# A nanobody against a BLUF domain protein

A tryptophan on a strand, with acidic residues close by, marks this site on a BLUF domain-containing protein from Gammaproteobacteria. All structures and binding changes here are computed, not measured.

Target: MPLRAVAYASEATSGLSMDHVDDLARAAARFNFEAGVTGVLLYDGLRFLQYIEGPEDSINVVYSRILSARSHCEVIELGRGRVSGRFFPYWSMRLLWVDDSEIRSVARSNWDGLSRGGALRQLSLVVAPHLG

Starting nanobody: QVQLVESGGGLVQAGGSLRLSCAASGIAVSLFSMAWYRQDPGKQRALVARISKSGDITYDDSVKGRFTISRDNAKNTVHLQMNSLKPEDTAVYYCNALLVSKRLEYWGQGTQVTVSS

The two are predicted to dock like this:
Amino acid sequence: MPLRAVAYASEATSGLSMDHVDDLARAAARFNFEAGVTGVLLYDGLRFLQYIEGPEDSINVVYSRILSARSHCEVIELGRGRVSGRFFPYWSMRLLWVDDSEIRSVARSNWDGLSRGGALRQLSLVVAPHLG
Amino acid sequence: QVQLVESGGGLVQAGGSLRLSCAASGIAVSLFSMAWYRQDPGKQRALVARISKSGDITYDDSVKGRFTISRDNAKNTVHLQMNSLKPEDTAVYYCNALLVSKRLEYWGQGTQVTVSS
């Protein structure tokens, strides 16, 4: 079954509390679970970076909801395309609380072709220490 | 105990300037994302300026070019230089410290800024 992925970075809405971010992530996890979408969401208090993967129709639906969400603005798509397998198959949406330097390092990585040696490798390096 | 203490607020005529200071104890400002928020009566707090742990700075559009946030790691303080003040800048201003990776957030008690026309 062909899989698609998309990654983006965005600016969080002013006044968004940590409790609100937790609530958004739980709602996203429930929706993504039903859609067969897996991924990770990074938050540094100012910016989001999200990577999602799944069936094409599901990715289209989930990404459309993301683009219309009021929790952020200034959405910049980092990359989109086919992937040969899930990179984060364990979570419908894993929220990670990260430093601003960690989001910047992932956002500035090479997202071309969604290669496993580019930005997805950098994302994995950021994700691993937070899984403790 | 973590404490953020704001000072430098007061009454000023439109066009004037104020410098707000936030003195921190119990944390090092160099390790936190530091911000100034404002609160109008009956409204929620809104971001005015933020300086991240790495030094990246963000301003609300309404204050860009007029306000400057800065951090003094040696004195463990954060400042908001407020120039070309307008009556609509009247609010209570709060210092905020955020280290989201540890889910820590601290607030000061606020300082009143009043700009007369």

Numbering is sequential along each chain, not by an antibody scheme. The binder's CDR3 loop lies against target Trp97, Met18 and Tyr43, while CDR2 faces target Leu46, Asp100 and Arg104. Each step mutates the template, the best binder so far, which stays in place unless a variant improves on it.

## The CDR2 loop

Step 1. Owing to arginine 50 to phenylalanine and serine 54 to arginine, the modelled complex weakens greatly. Binder Arg50 rests on target Leu46, and Ser54 hydrogen-bonds to target Asp100 and Arg104. The variant has no reliable pose, but its new arginine may repel target Arg104.

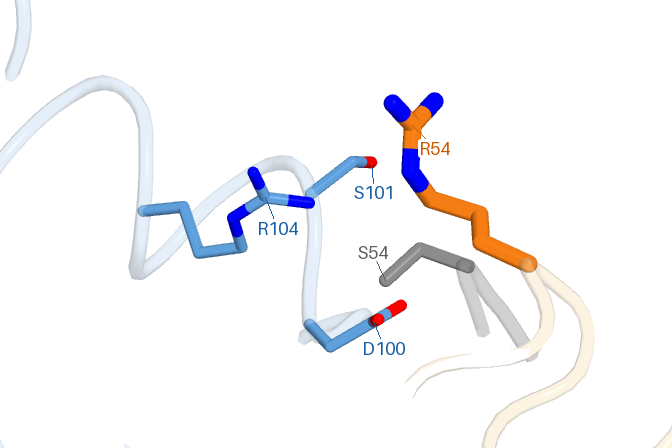
Serine 54 (gray) to arginine (orange), with target Asp100, Ser101 and Arg104 in blue. Here and below, any dashes link polar atoms that lie close in one sampled model; only those that persist from model to model count as bonds in the text.

Step 2. Bearing serine 54 to proline and arginine 103 to glycine, the binder is predicted to bind far less strongly. It cannot be placed with confidence. Proline lacks serine's hydrogen-bond donors, and glycine gives up CDR3's salt bridge to target Asp22 and some packing against Trp97, so either could be responsible.

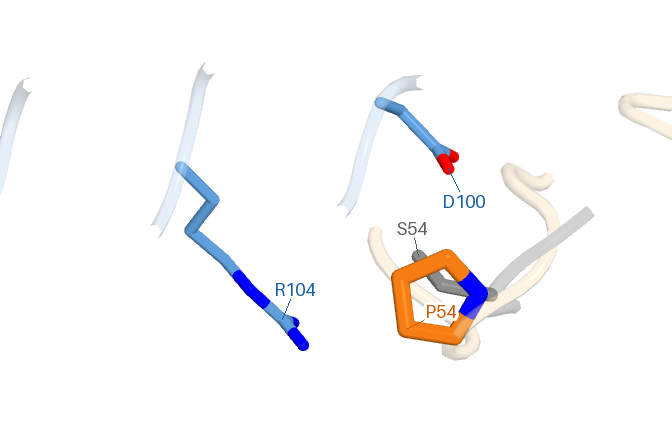
Serine 54 to proline, near target Asp100 and Arg104.

## CDR3 beside target Trp97 and Asp22

Step 3. What leucine 99 to aspartate and arginine 103 to lysine do is sharply reduce predicted binding. No dependable pose emerges. Binder Leu99 only grazes target Asp99, but an aspartate there could be repelled. Lysine keeps arginine's charge without the flat guanidinium group that suits a tryptophan ring.

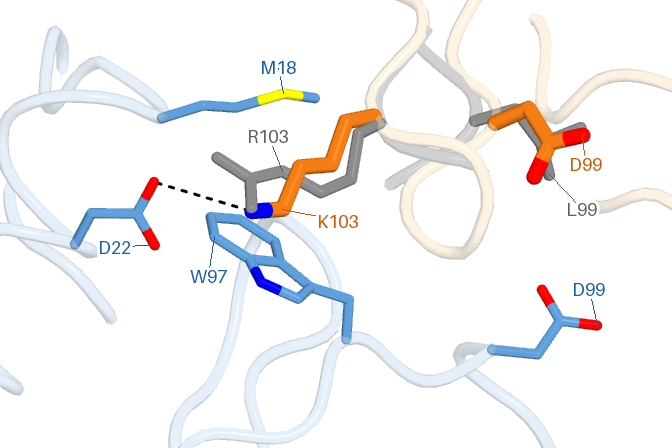
Leucine 99 to aspartate and arginine 103 to lysine, near target Asp22, Trp97 and Asp99.

Step 4. If the binder takes on leucine 99 to histidine and arginine 103 to tyrosine, its engagement is expected to be severely impaired. The geometry is uncertain. Tyrosine could lie against target Trp97, but cannot form the salt bridge with Asp22.

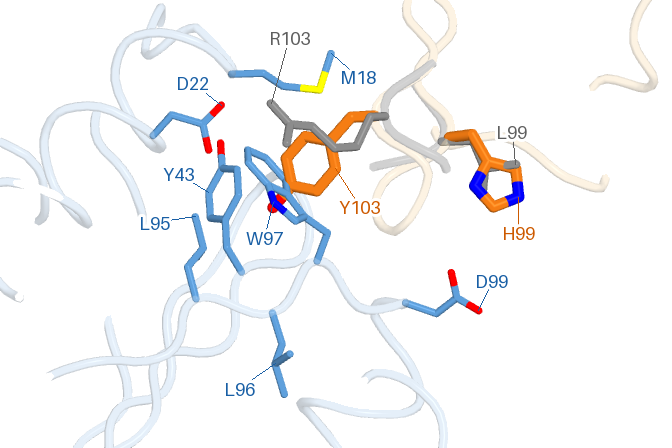
Leucine 99 to histidine and arginine 103 to tyrosine, overlaid on the earlier pose near target Trp97 and Asp99.

Step 5. With leucine 98 to phenylalanine and arginine 103 to leucine, computed affinity is far below the template's. Binder Leu98 touches target Met18, on a helix. Without a trustworthy pose, crowding there and the lost positive charge are both plausible causes.

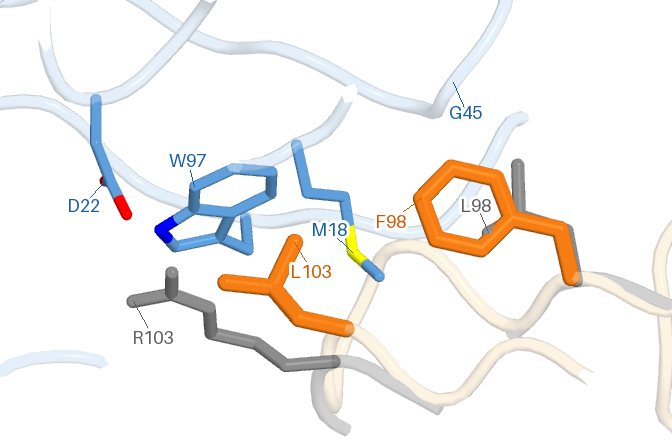
Leucine 98 to phenylalanine and arginine 103 to leucine, overlaid on the earlier pose near target Met18 and Asp22.

## The target's acidic stretch

Step 6. Carrying isoleucine 57 to leucine and serine 101 to lysine, the binder is predicted to attach more firmly. In CDR3, Ser101 touches target Val98 and hydrogen-bonds to Asp99, whereas lysine forms salt bridges with target Asp99 and Glu102. That charge pairing probably helps, although it is not tested alone. Position 57 in CDR2 makes no lasting contact either way. Nearby, binder Thr58 gains contact with target Leu46, and binder Ser54 loses its backbone hydrogen bond to target Asp100. Both mutations enter the template.

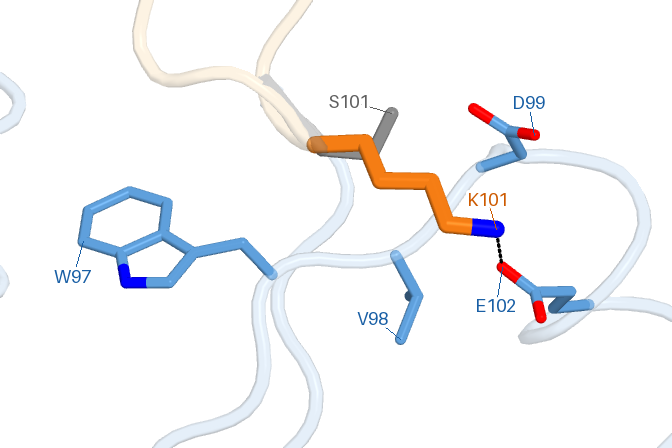
Serine 101 to lysine, near target Val98, Asp99 and Glu102.

Step 7. Owing to lysine 53 to arginine and lysine 101 to tyrosine, the modelled complex weakens greatly. No pose is convincing. CDR2's Lys53 only brushes target Asp99 and Asp100 in this template, so suspicion falls on losing the salt bridges of binder Lys101.

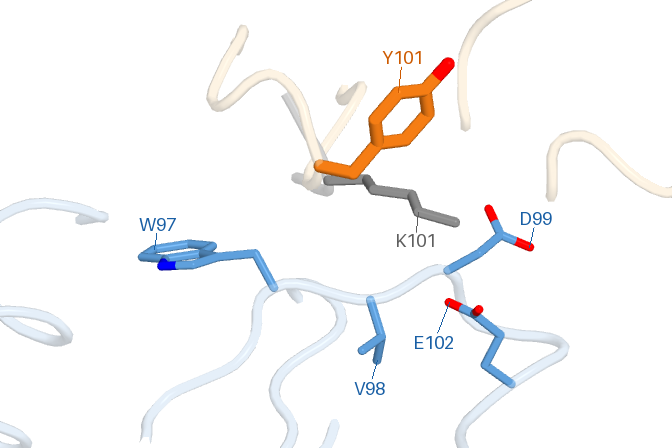
Lysine 101 to tyrosine, near target Asp99 and Glu102.

Step 8. Bearing arginine 50 to lysine and serine 52 to tryptophan, the binder has about the same predicted affinity. Position 50 lets go of target Leu46, while the tryptophan trades serine's hydrogen bond to target Asp100 for broader packing across Asp44, Leu46 and Asp100. Contacts with target Ser14, Tyr43 and Arg104 are lost elsewhere, perhaps cancelling the gain. Neither mutation is kept.

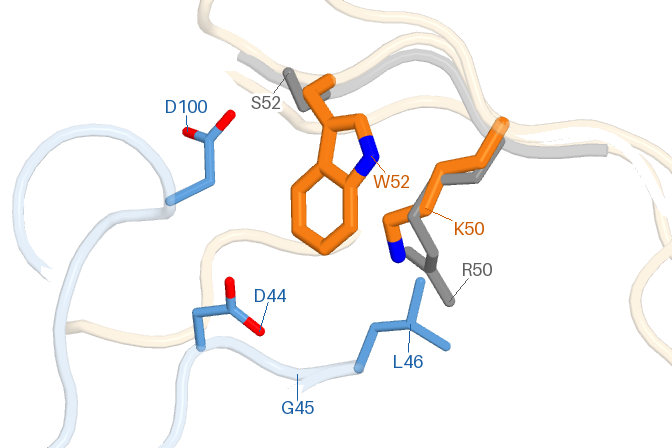
Arginine 50 to lysine and serine 52 to tryptophan, near target Asp44, Leu46 and Asp100.

## The aromatic patch and its rim

Step 9. Leucine 98 to glutamine with arginine 103 to isoleucine sharply reduces predicted binding. The variant finds no clear placement. A polar amide replaces the leucine now lying against target Gly45, and short, uncharged isoleucine probably cannot replace arginine's contacts with target Met18, Trp97 and Asp22.

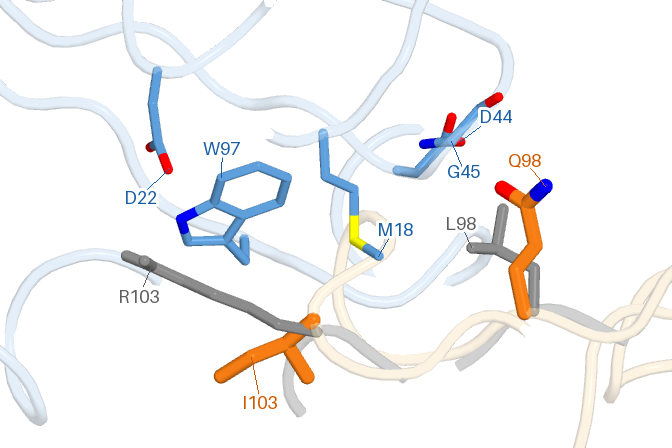
Leucine 98 to glutamine and arginine 103 to isoleucine, overlaid on the earlier pose near target Asp22, Gly45 and Trp97.

Step 10. If the binder takes on aspartate 56 to asparagine and valine 100 to isoleucine, its engagement is expected to be enhanced. CDR2's Asp56 pairs with target Arg104 but sits near the like charge of target Asp100. Asparagine removes that conflict and still touches Arg104. In CDR3, isoleucine meets the same target residues as valine (Tyr43, Asp44, Gly45 and Trp97) and may fill the space better. Either could help, and both join the template.

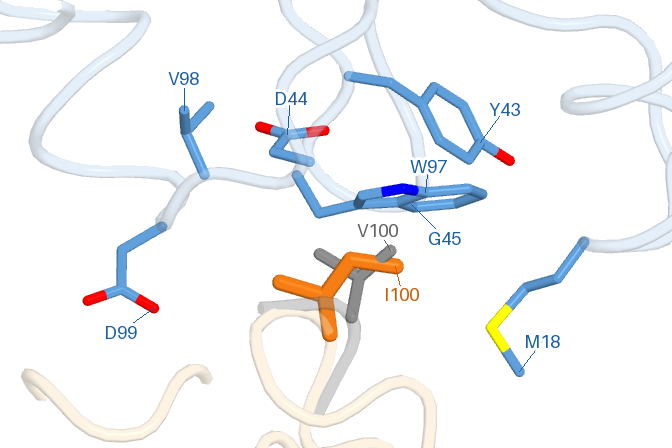
Valine 100 to isoleucine, near target Tyr43, Asp44, Gly45 and Trp97.

Step 11. With serine 52 to arginine and isoleucine 100 to phenylalanine, computed affinity is far lower. The pose is unresolved. Phenylalanine may be too bulky beside target Tyr43 and Trp97, and arginine, despite its complementary charge, may not fit where serine bonds to target Asp100.

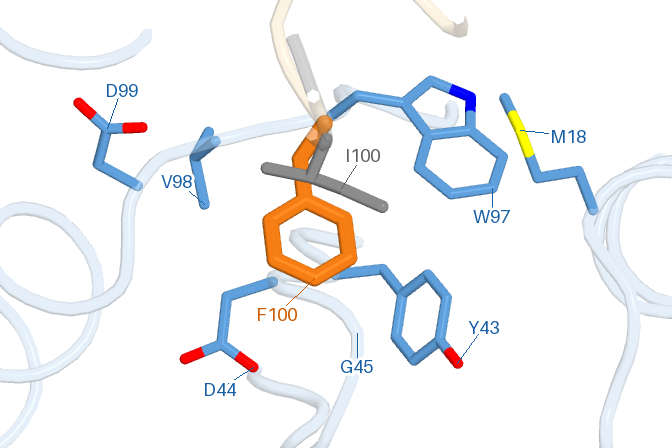
Isoleucine 100 to phenylalanine, near target Tyr43 and Trp97.

## Both loops across the site

Step 12. Carrying arginine 50 to asparagine and glycine 55 to aspartate, the binder is predicted to attach more firmly. Asparagine rests on target Leu46 as arginine does, and position 55 has no stable contact before or after, so the contacts do not explain the gain. Both CDR2 mutations pass into the template.

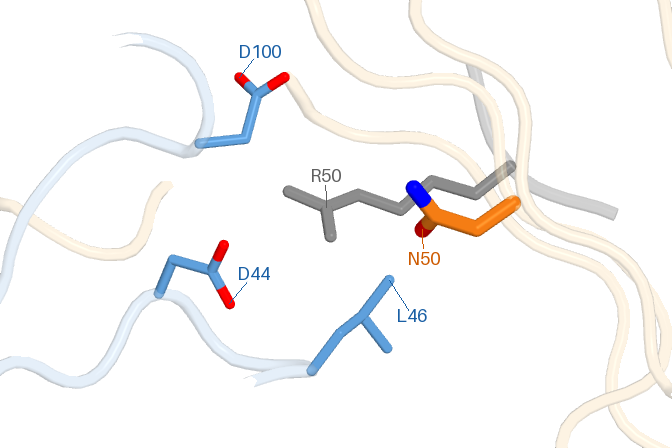
Arginine 50 to asparagine, near target Asp44, Leu46 and Asp100.

Step 13. Owing to serine 52 to histidine and arginine 103 to phenylalanine, the modelled complex weakens greatly. Its arrangement is uncertain, but histidine may disturb the hydrogen bond to target Asp100, and phenylalanine offers target Asp22 no charge.

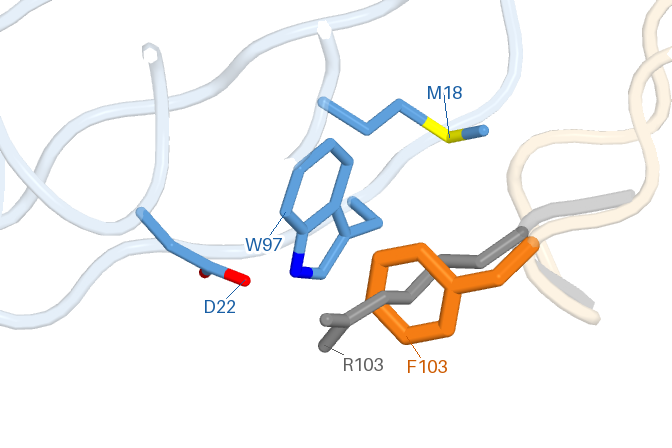
Arginine 103 to phenylalanine, overlaid on the earlier pose near target Met18, Asp22 and Trp97.

Step 14. Bearing isoleucine 100 to tryptophan and arginine 103 to tryptophan, the binder is predicted to bind far less strongly. There is no credible pose. The large rings may crowd target Trp97, which both original residues touch, and neither can form a salt bridge.

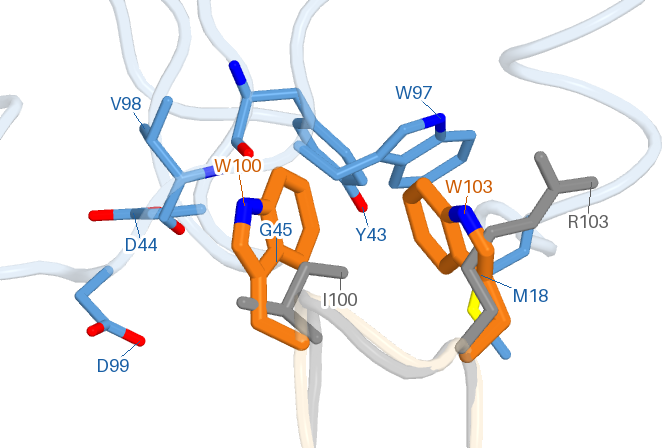
Isoleucine 100 and arginine 103 to tryptophan, overlaid on the earlier pose near target Tyr43 and Trp97.

Step 15. What aspartate 55 to glycine and isoleucine 100 to valine do is reduce predicted binding. Both restore starting residues. Valine still meets target Tyr43, Asp44 and Trp97, and position 55 still has no steady partner. Binder Asn56 loses touch with target Arg104, while binder Arg103 gains a salt bridge to target Asp19. Looser packing may be responsible.

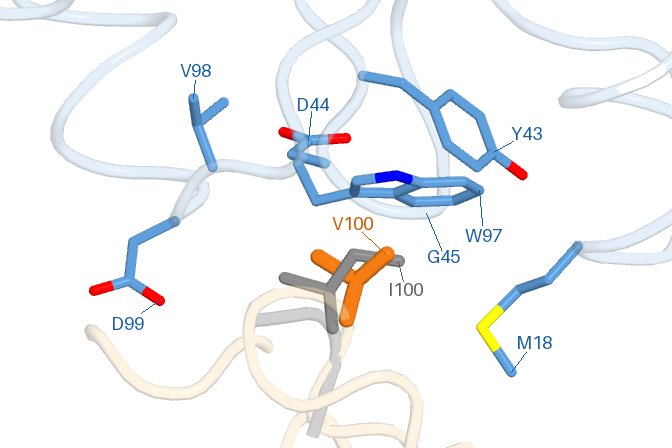
Isoleucine 100 to valine, near target Tyr43, Asp44 and Trp97.

Step 16. If the binder takes on asparagine 50 to arginine and isoleucine 100 to valine, its engagement is expected to be severely impaired. Valine keeps isoleucine's partners, but arginine only skims target Gly45 and Leu46. Since step 15 shares the valine, the larger drop suggests that binder Asn50 matters more than Asp55.

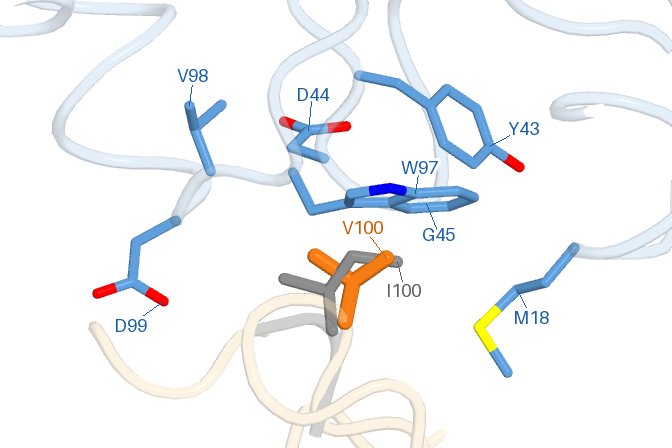
Isoleucine 100 to valine, with target Tyr43, Gly45 and Trp97.

Step 17. With threonine 58 to tyrosine and arginine 103 to histidine, computed affinity is far lower. Histidine keeps contact with target Met18 and Trp97 and adds a hydrogen bond to the latter, but lacks the Asp22 salt bridge, a likely cause. However, tyrosine in CDR2 also loses threonine's faint contact with target Leu46 and Arg47, and binder Asn56 replaces Ser54 in bonding to target Asp100.

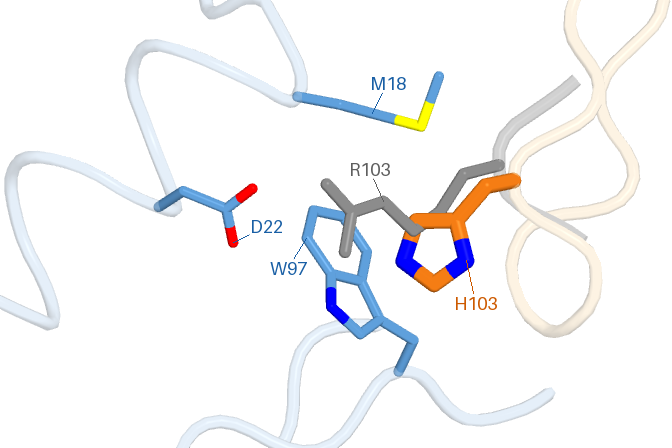
Arginine 103 to histidine, near target Met18, Asp22 and Trp97.

## The whole interface

The best design is the template from step 12: QVQLVESGGGLVQAGGSLRLSCAASGIAVSLFSMAWYRQDPGKQRALVANISKSDNLTYDDSVKGRFTISRDNAKNTVHLQMNSLKPEDTAVYYCNALLIKKRLEYWGQGTQVTVSS

It carries Asn50, Asp55, Asn56, Leu57, Ile100 and Lys101. Its predicted binding is far better than the starting nanobody's, with moderate confidence in the modelled interface.

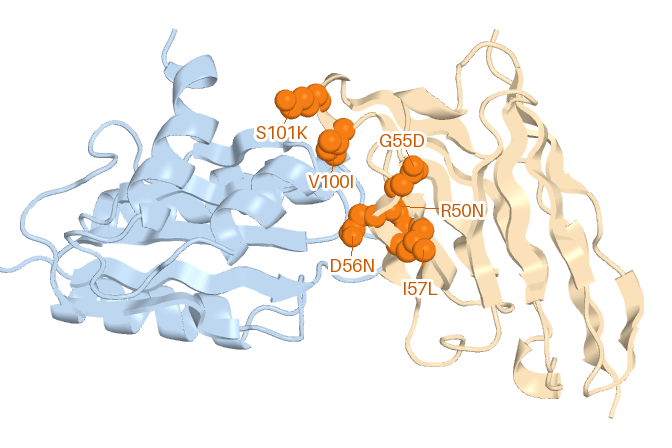
The final complex, with the target pale blue, the binder pale orange and the changed side chains as orange spheres.

The predictions favor a CDR3 with a medium-sized aliphatic side chain between two positive ones. Binder Ile100 lies against target Tyr43 and Trp97, binder Lys101 pairs with target Asp99 and Glu102, and binder Arg103 combines packing against target Met18 and Trp97 with a salt bridge to Asp22. In CDR2 they favor compact polar residues: Asn50 at target Leu46, and Ser52, Ser54 and Asn56 around target Asp100 and Arg104.

They argue against replacing binder Arg103, placing aromatic rings at 100 or 101, and putting arginine or proline at 54. Because the mutations come in pairs, each of these single-position preferences remains an inference.